# Mutating a helical minibinder against Barstar

The target was Barstar from Lysobacter, a member of the barnase inhibitor family. The starting design, a 92-residue minibinder, sat against a helical site where exposed hydrophobic side chains lay between aspartates.

Target sequence: MSADSHPLDLRDASQAGVYRVMCADVDPLLVLAADEDVTVHDIDLVGTDDKAGLIERIYNSLAFPDDWGRNWDALADGLNDLSWLGDAAPRLLVWRGMDDLHVDAPELEETLVGILEDTSASWADDDIAVWSLICLTRIPDEELDDATRH

Starting binder: SNYYIEYYRILKATKELFKKIDKGEDKEELLEELEDLMKQIEDLIEELEEAIEDGDDDGSGDGDSSELKTILIWLERIYKILKRKKKKLEKQ

Here is the predicted structure of the unmutated complex.
């Protein structure tokens, strides 16, 4: 997703999905979210490396009810519900620390990304844009280039 | 590097200003904040355009010329949004 991708419409469910962006590029998207009245949720996963910790962070960040199940199926159900946050509405979920998760627990990261993709698709069936921005602290090409450009 | 600090400060200020507009805060105060912020954006755009020209000529380890161009594109977009909100507010 680049600044040149016009016309970007954060309320358009057909555009919503899971996107990897540099964390530096999240902030202009937050300005667009404010302009378009799209609620932003920050989910900070820094320091998590197991399933229980990961789910706990997500639940705390999205204010899941205390008695919600702590497993992948329950997480997926909750992300497709979110009714405790108010009426169904467009949302921008910003995921931090996924770089570390990719390195430290790649199977957990893969499972979570799949759930996020399914979440965006499910909400889009109801014509509601739910975006997941996975923010990267390093430029992926730079990381790959260090390994291969010699 | 100072460009990024000023850029992020502008983004935060813009987001906060949009919330004030949505809450219906005082029109004259909002117009002043809009004009001040738009001036700050104009100044940063000018600085970035100059920096991009110098970086393109220099070719130094400042390989972030594409990053500065991306910031410039976002600043121009935000400026247009602010201009539209200012015009709408003036008509109220």
């Amino acid at each position: 997703m680049s600044a040149d991708s016009h016309p970007l419409d954060l309320r358009d469910a057909s555009q919503a999905g899971v996107y990897r962006v540099m964390c530096a590029d999240v902030d202009p998207l937050l300005v667009l979210a404010a302009d378009e009245d799209v609620t932003v949720h920050d989910i900070d996963l820094v320091g998590t490396d197991d399933k229980a910790g990961l789910i706990e962070r997500i639940y705390n960040s999205l204010a899941f009810p205390d008695d919600w199940g702590r497993n992948w199926d329950a997480l997926a159900d909750g992300l497709n519900d979110l009714s405790w946050l108010g009426d169904a509405a467009p949302r921008l979920l910003v995921w931090r620390g996924m770089d570390d998760l990719h390195v430290d627990a790649p199977e957990l990261e893969e499972t979570l990304v799949g759930i996020l993709e399914d979440t965006s698709a499910s909400w889009a069936d109801d014509d509601i844009a739910v975006w997941s921005l996975i923010c990267l602290t390093r430029i992926p090409d730079e990381e790959l280039d260090d390994a291969t450009r010699h | 590097s100072n460009y990024y600090i000023e850029y992020y400060r502008i983004l935060k200020a813009t987001k906060e200003l949009f919330k004030k507009i949505d809450k219906g805060e005082d029109k004259e105060e909002l117009l002043e904040e809009l004009e001040d912020l738009m001036k700050q954006i104009e100044d940063l755009i000018e600085e970035l355009e100059e920096a991009i020209e110098d970086g393109d000529d220099d070719g130094s380890g400042d390989g972030d010329s594409s990053e500065l161009k991306t910031i410039l594109i976002w600043l121009e977009r935000i400026y247009k949004i602010l201009k539209r909100k200012k015009k709408k507010l003036e008509k109220q």

Binder helices 1 and 3 covered target P28, V31 and L32, while binder R84 and K85 formed salt bridges with target D35. All structures and binding outcomes were computed, not measured. Each mutant was compared with the reference, the best design up to that point.

## Y8R+I73T+R77H

Binder Y8 and R77 hydrogen-bonded to the target backbone at A24 and L8, respectively, and I73 grazed target A3. The reference was predicted to remain the better binder. The mutant could not be placed reliably; losing those hydrogen bonds may have contributed.

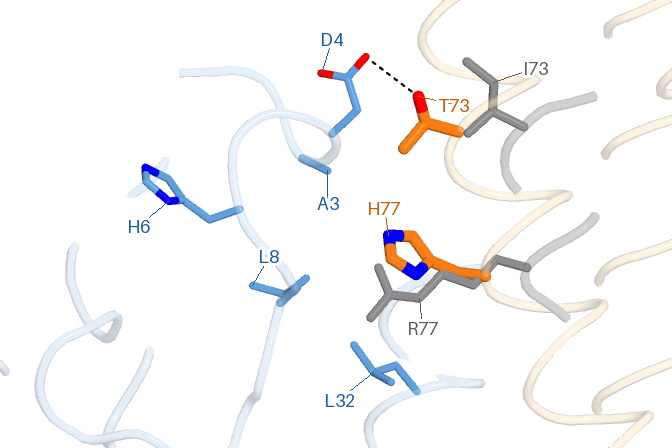
R77H and I73T near target A3, L8 and L32, with old side chains gray, new ones orange and target residues blue. Only one of the repeated predictions is pictured each time, with dashes for its possible hydrogen bonds; the discussion ignores those that don't recur across predictions.

## T14V+I78T+I81L

Binder T14 rested on target V31, while I78 and I81 lay at the contact's fringe. Interaction was predicted to be disfavoured in this mutant. No dependable pose emerged, though a polar threonine at 78 might have disturbed helix packing.

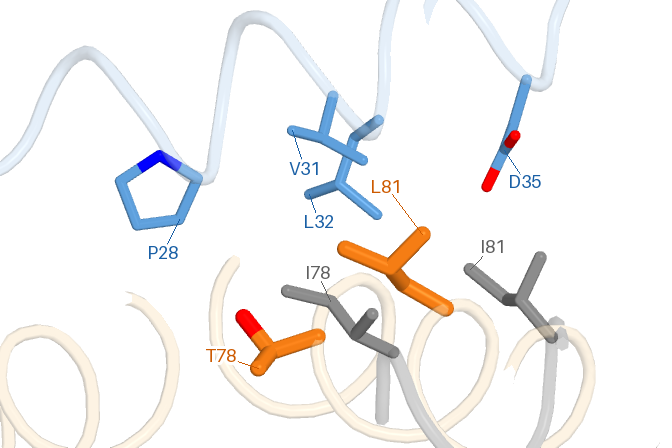
I81L and I78T beside target P28, V31, L32 and D35.

## G63E+S66Y+I73F

Binder G63 and S66 had no stable contacts, and I73 brushed target A3. These mutations were expected to raise affinity, and were carried forward. The binder shifted, Y8 and R77 lost their backbone hydrogen bonds, and Y66 just reached target R138. The contacts did not explain the gain; replacing glycine possibly steadied helix 3.

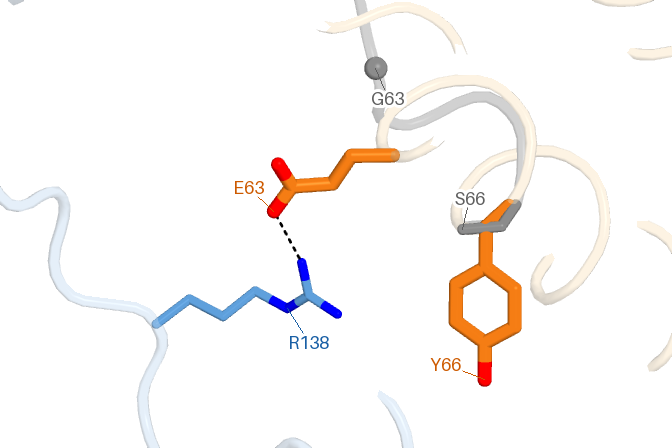
G63E and S66Y in an overlay near target R138.

## D62K+S65V+R77K

Of these binder residues, only R77 had a steady partner, target P7. The reference was predicted to bind better than the mutant. With the new pose uncertain, the cause remained open.

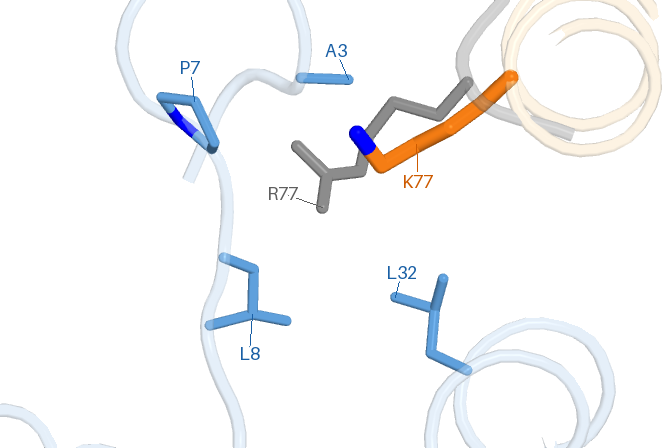
R77K near target A3, P7, L8 and L32.

## K15L+F18T+R77Y

Binder K15 lay against target L30 and V31, F18 against target V31 and D35, and R77 against target P7. Modelled interaction was less favourable. No trustworthy pose resulted, but threonine plausibly covered less of the site than phenylalanine had.

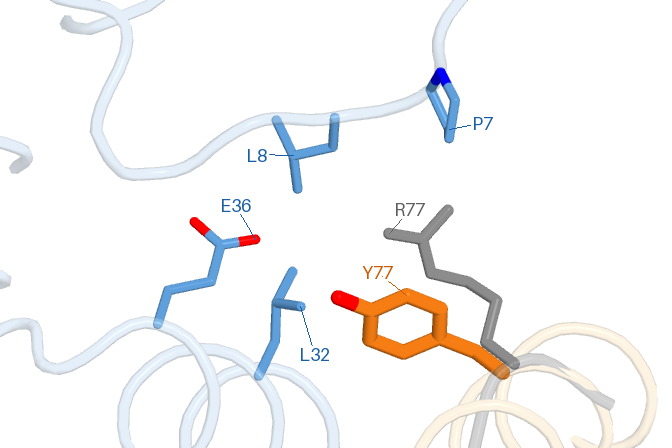
R77Y overlaid on the earlier pose, near target P7, L8, L32 and E36.

## L11I+E63P+K85L

Binder L11 nestled among target D27, P28 and V31, K85 paired with target D35, and E63 had no steady partner. Predicted affinity fell sharply. The pose was unresolved, and the lost charge, a helical proline or altered branching at 11 could each have hurt.

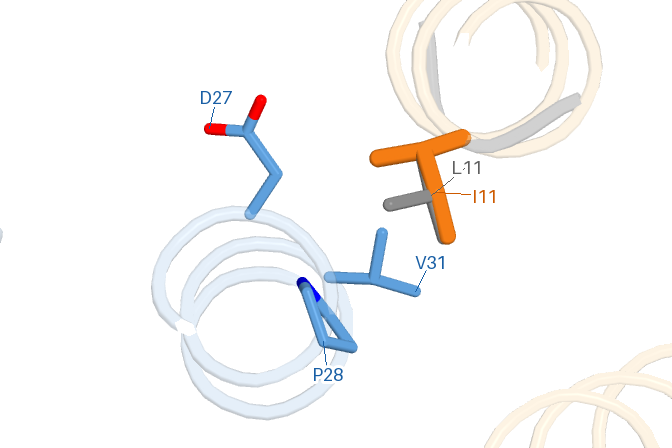
L11I overlaid on the earlier pose, beside target D27, P28 and V31.

## D62K+S65V+T70Q

Binder D62 and S65 made no lasting contact, and T70 skimmed target D25. The mutant was predicted to outperform the reference, and replaced it.

In a shifted pose, K62 formed a salt bridge with target D145 and lay along target L144 and T148, while Q70 hydrogen-bonded to target D25. Binder E63 and Y66 also engaged the target's C-terminal region. Charge reversal and glutamine's longer reach probably suited these acidic surfaces. D62K+S65V had lost when paired with R77K, so the accompanying mutation mattered.

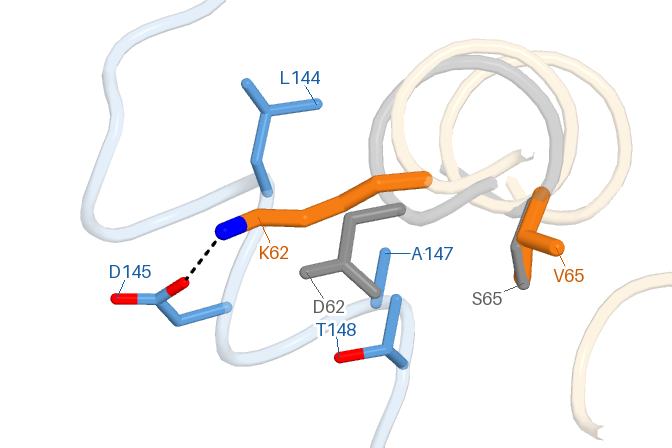
D62K and S65V in an overlay with target L144, D145, A147 and T148.

## K85R

Binder K85 formed a salt bridge with target D35. Arginine was predicted to favour the interaction, and was kept. It preserved the bridge and added a hydrogen bond to that aspartate's backbone, probably because the guanidinium group offers more donors.

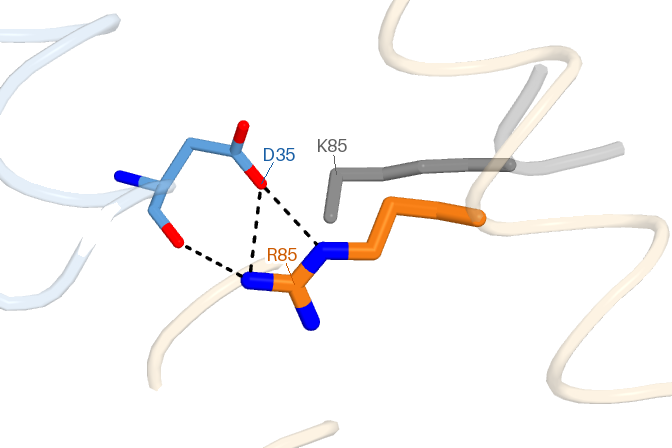
K85R beside target D35.

## K15L

Binder K15 leaned on target V31. The mutation was expected to lower affinity greatly. Leucine touched target L30 and V31, but the binder moved, separating L11 from target V31 and K62 from target L144 and T148. Those losses may have outweighed the contacts gained.

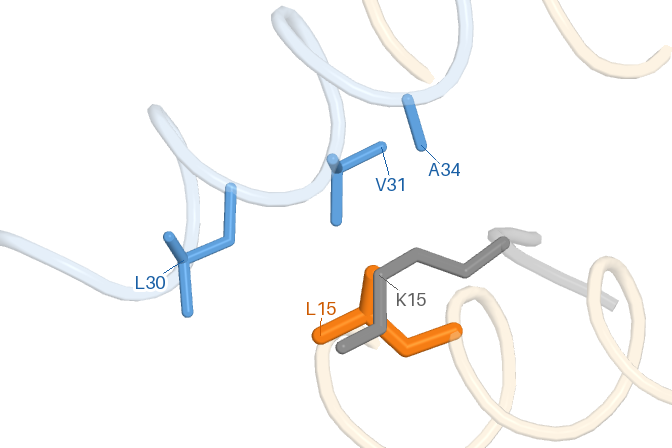
K15L near target L30, V31 and A34.

## K15L+R77K+K80E

Binder K15 contacted target V31, R77 grazed target P7, L8 and L32, and K80 had no stable partner. The reference was predicted to be much the better binder. L15 reached target L30, but neither K77 nor E80 engaged. Binder K62 and E63 lost packing in the target's C-terminal region, a possible cause.

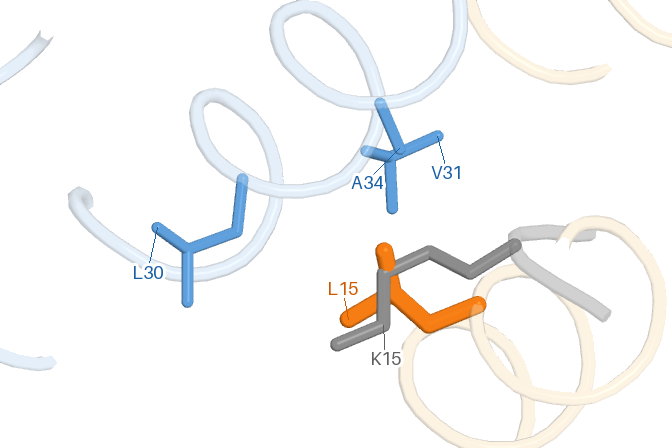
K15L beside target L30, V31 and A34.

## K15L+S60L+R77K

Binder K15 and R77 began with those same contacts, and loop residue S60 had no steady ones. Computed interaction was more favourable, and this mutant became the reference.

L15 and F18 packed against target V31, K77 against target L32, and Y66 against target M22. The mutant differed from the previous one only in having L60 and retaining K80. Neither residue had shown a steady target contact, suggesting an indirect effect through loop shape or charge.

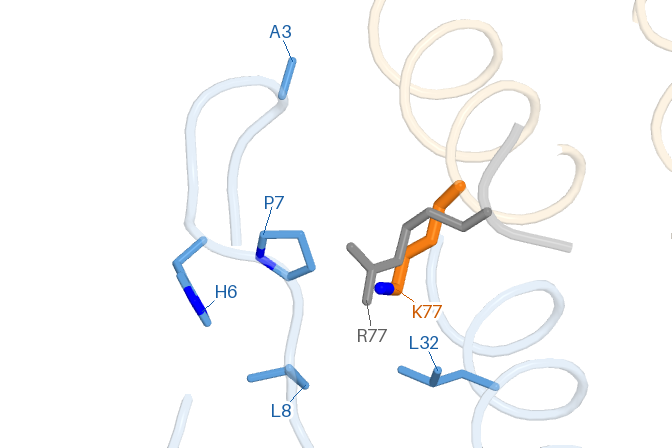
R77K near target P7, L8 and L32.

## N2L+G55P+K83E

None of these binder residues held onto the target. Predicted affinity dropped. The replacements made no stable contacts either, and binder V65 lost target T148. Proline may have strained helix 2, or the acidic target may have repelled the added glutamate.

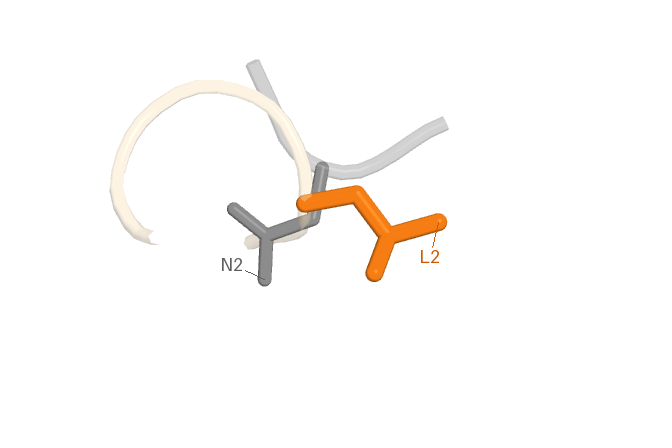
N2L, with no target residue close enough to draw.

## L15F+K62N+V65G

Binder L15 touched target V31, K62 bridged to target D145, and V65 covered target A147 and T148. The reference was predicted to bind far better. F15 added target A34, but the pose shifted, N62 disengaged, and E63 and Y66 lost target I139. Shortening residues 62 and 65 probably loosened this end of the interface.

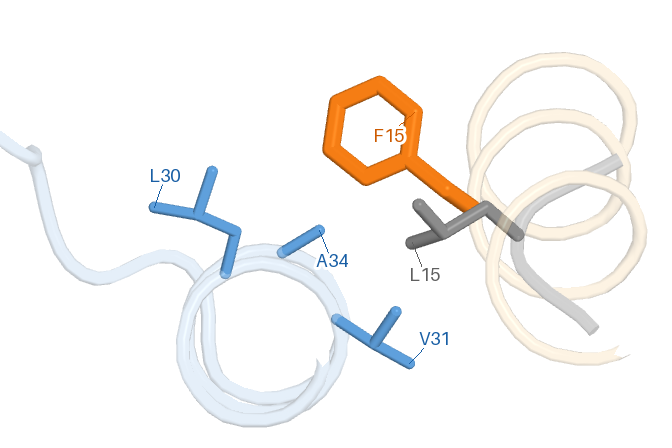
L15F beside target L30, V31 and A34.

## Y4E+F18L+D22K

Binder F18 spanned target V31, A34 and D35, whereas Y4 and D22 lacked steady partners. Modelled interaction was essentially unaffected, and the reference stayed. L18 retained only target D35, while K22 bonded to the backbone of target A34 and bridged to target D37. The new polar contacts may have offset the lost packing.

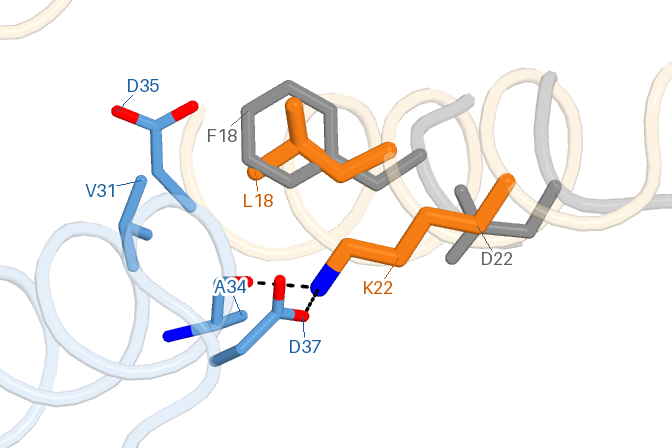
F18L and D22K near target V31, A34, D35 and D37.

## L15K+E63D+R84Q

Binder L15 met target V31, E63 met target I139 and L144, and R84 paired with target D35. The mutations were expected to reduce affinity. K15 still packed, but the shorter D63 lost target I139 and the neutral Q84 lost the salt bridge. Either loss could have mattered.

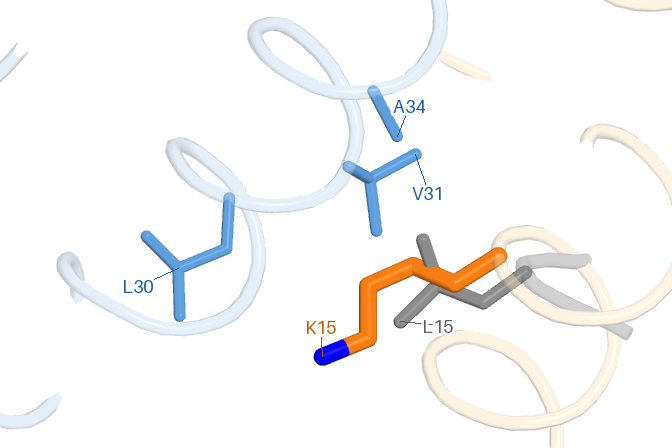
L15K beside target L30, V31 and A34.

## R85M

Binder R85 was salt-bridged to target D35. The reference was predicted to outperform this mutant by a wide margin. Methionine only brushed the aspartate. As lysine and arginine had both bridged to it, positive charge was the likely requirement.

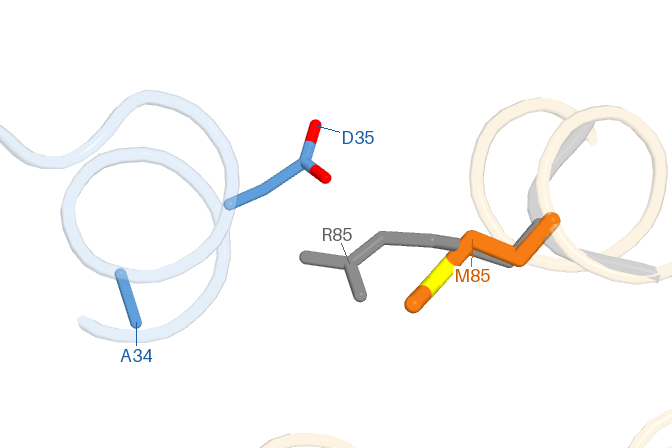
R85M near target A34 and D35.

## The resulting design and the target's preferences

The best design emerged from K15L+S60L+R77K and also carried G63E+S66Y+I73F, D62K+S65V+T70Q and K85R. It was predicted to bind far better than the start, with a confidently modelled interface.

Final binder: SNYYIEYYRILKATLELFKKIDKGEDKEELLEELEDLMKQIEDLIEELEEAIEDGDDDGLGKEDVYELKQILFWLEKIYKILKRRKKKLEKQ

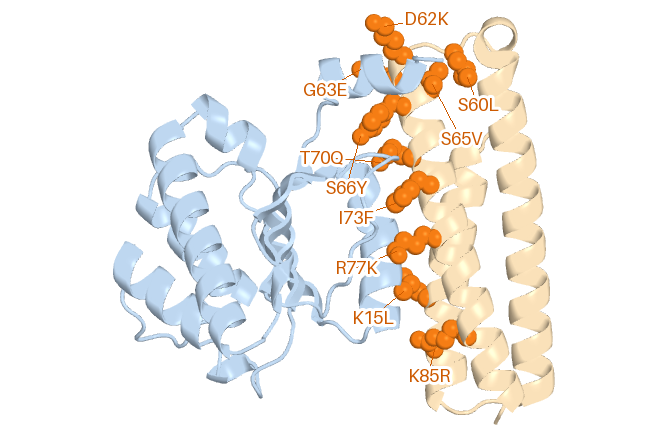
The final complex, with the target pale blue, the binder pale orange and side chains changed from the start as orange spheres.

The predictions favoured a hydrophobic centre with polar contacts on either side. Binder L11, L15 and F18 covered target V31, and W74 covered target P28 and L29. Leucine at 15 depended on context, having fared badly alone. On one side, target D35 called for positive side chains at binder 84 and 85, with the clearest evidence for arginine at 85. On the other, a long cationic K62, E63, a compact V65 and an aromatic Y66 met the target's C-terminal helix, while Q70 hydrogen-bonded to target D25; these were tested only in groups.

The predictions argued against neutralising binder 85 and, less directly, against neutralising 84, shortening 62 and 65, putting proline in helices, or making 80 or 83 acidic.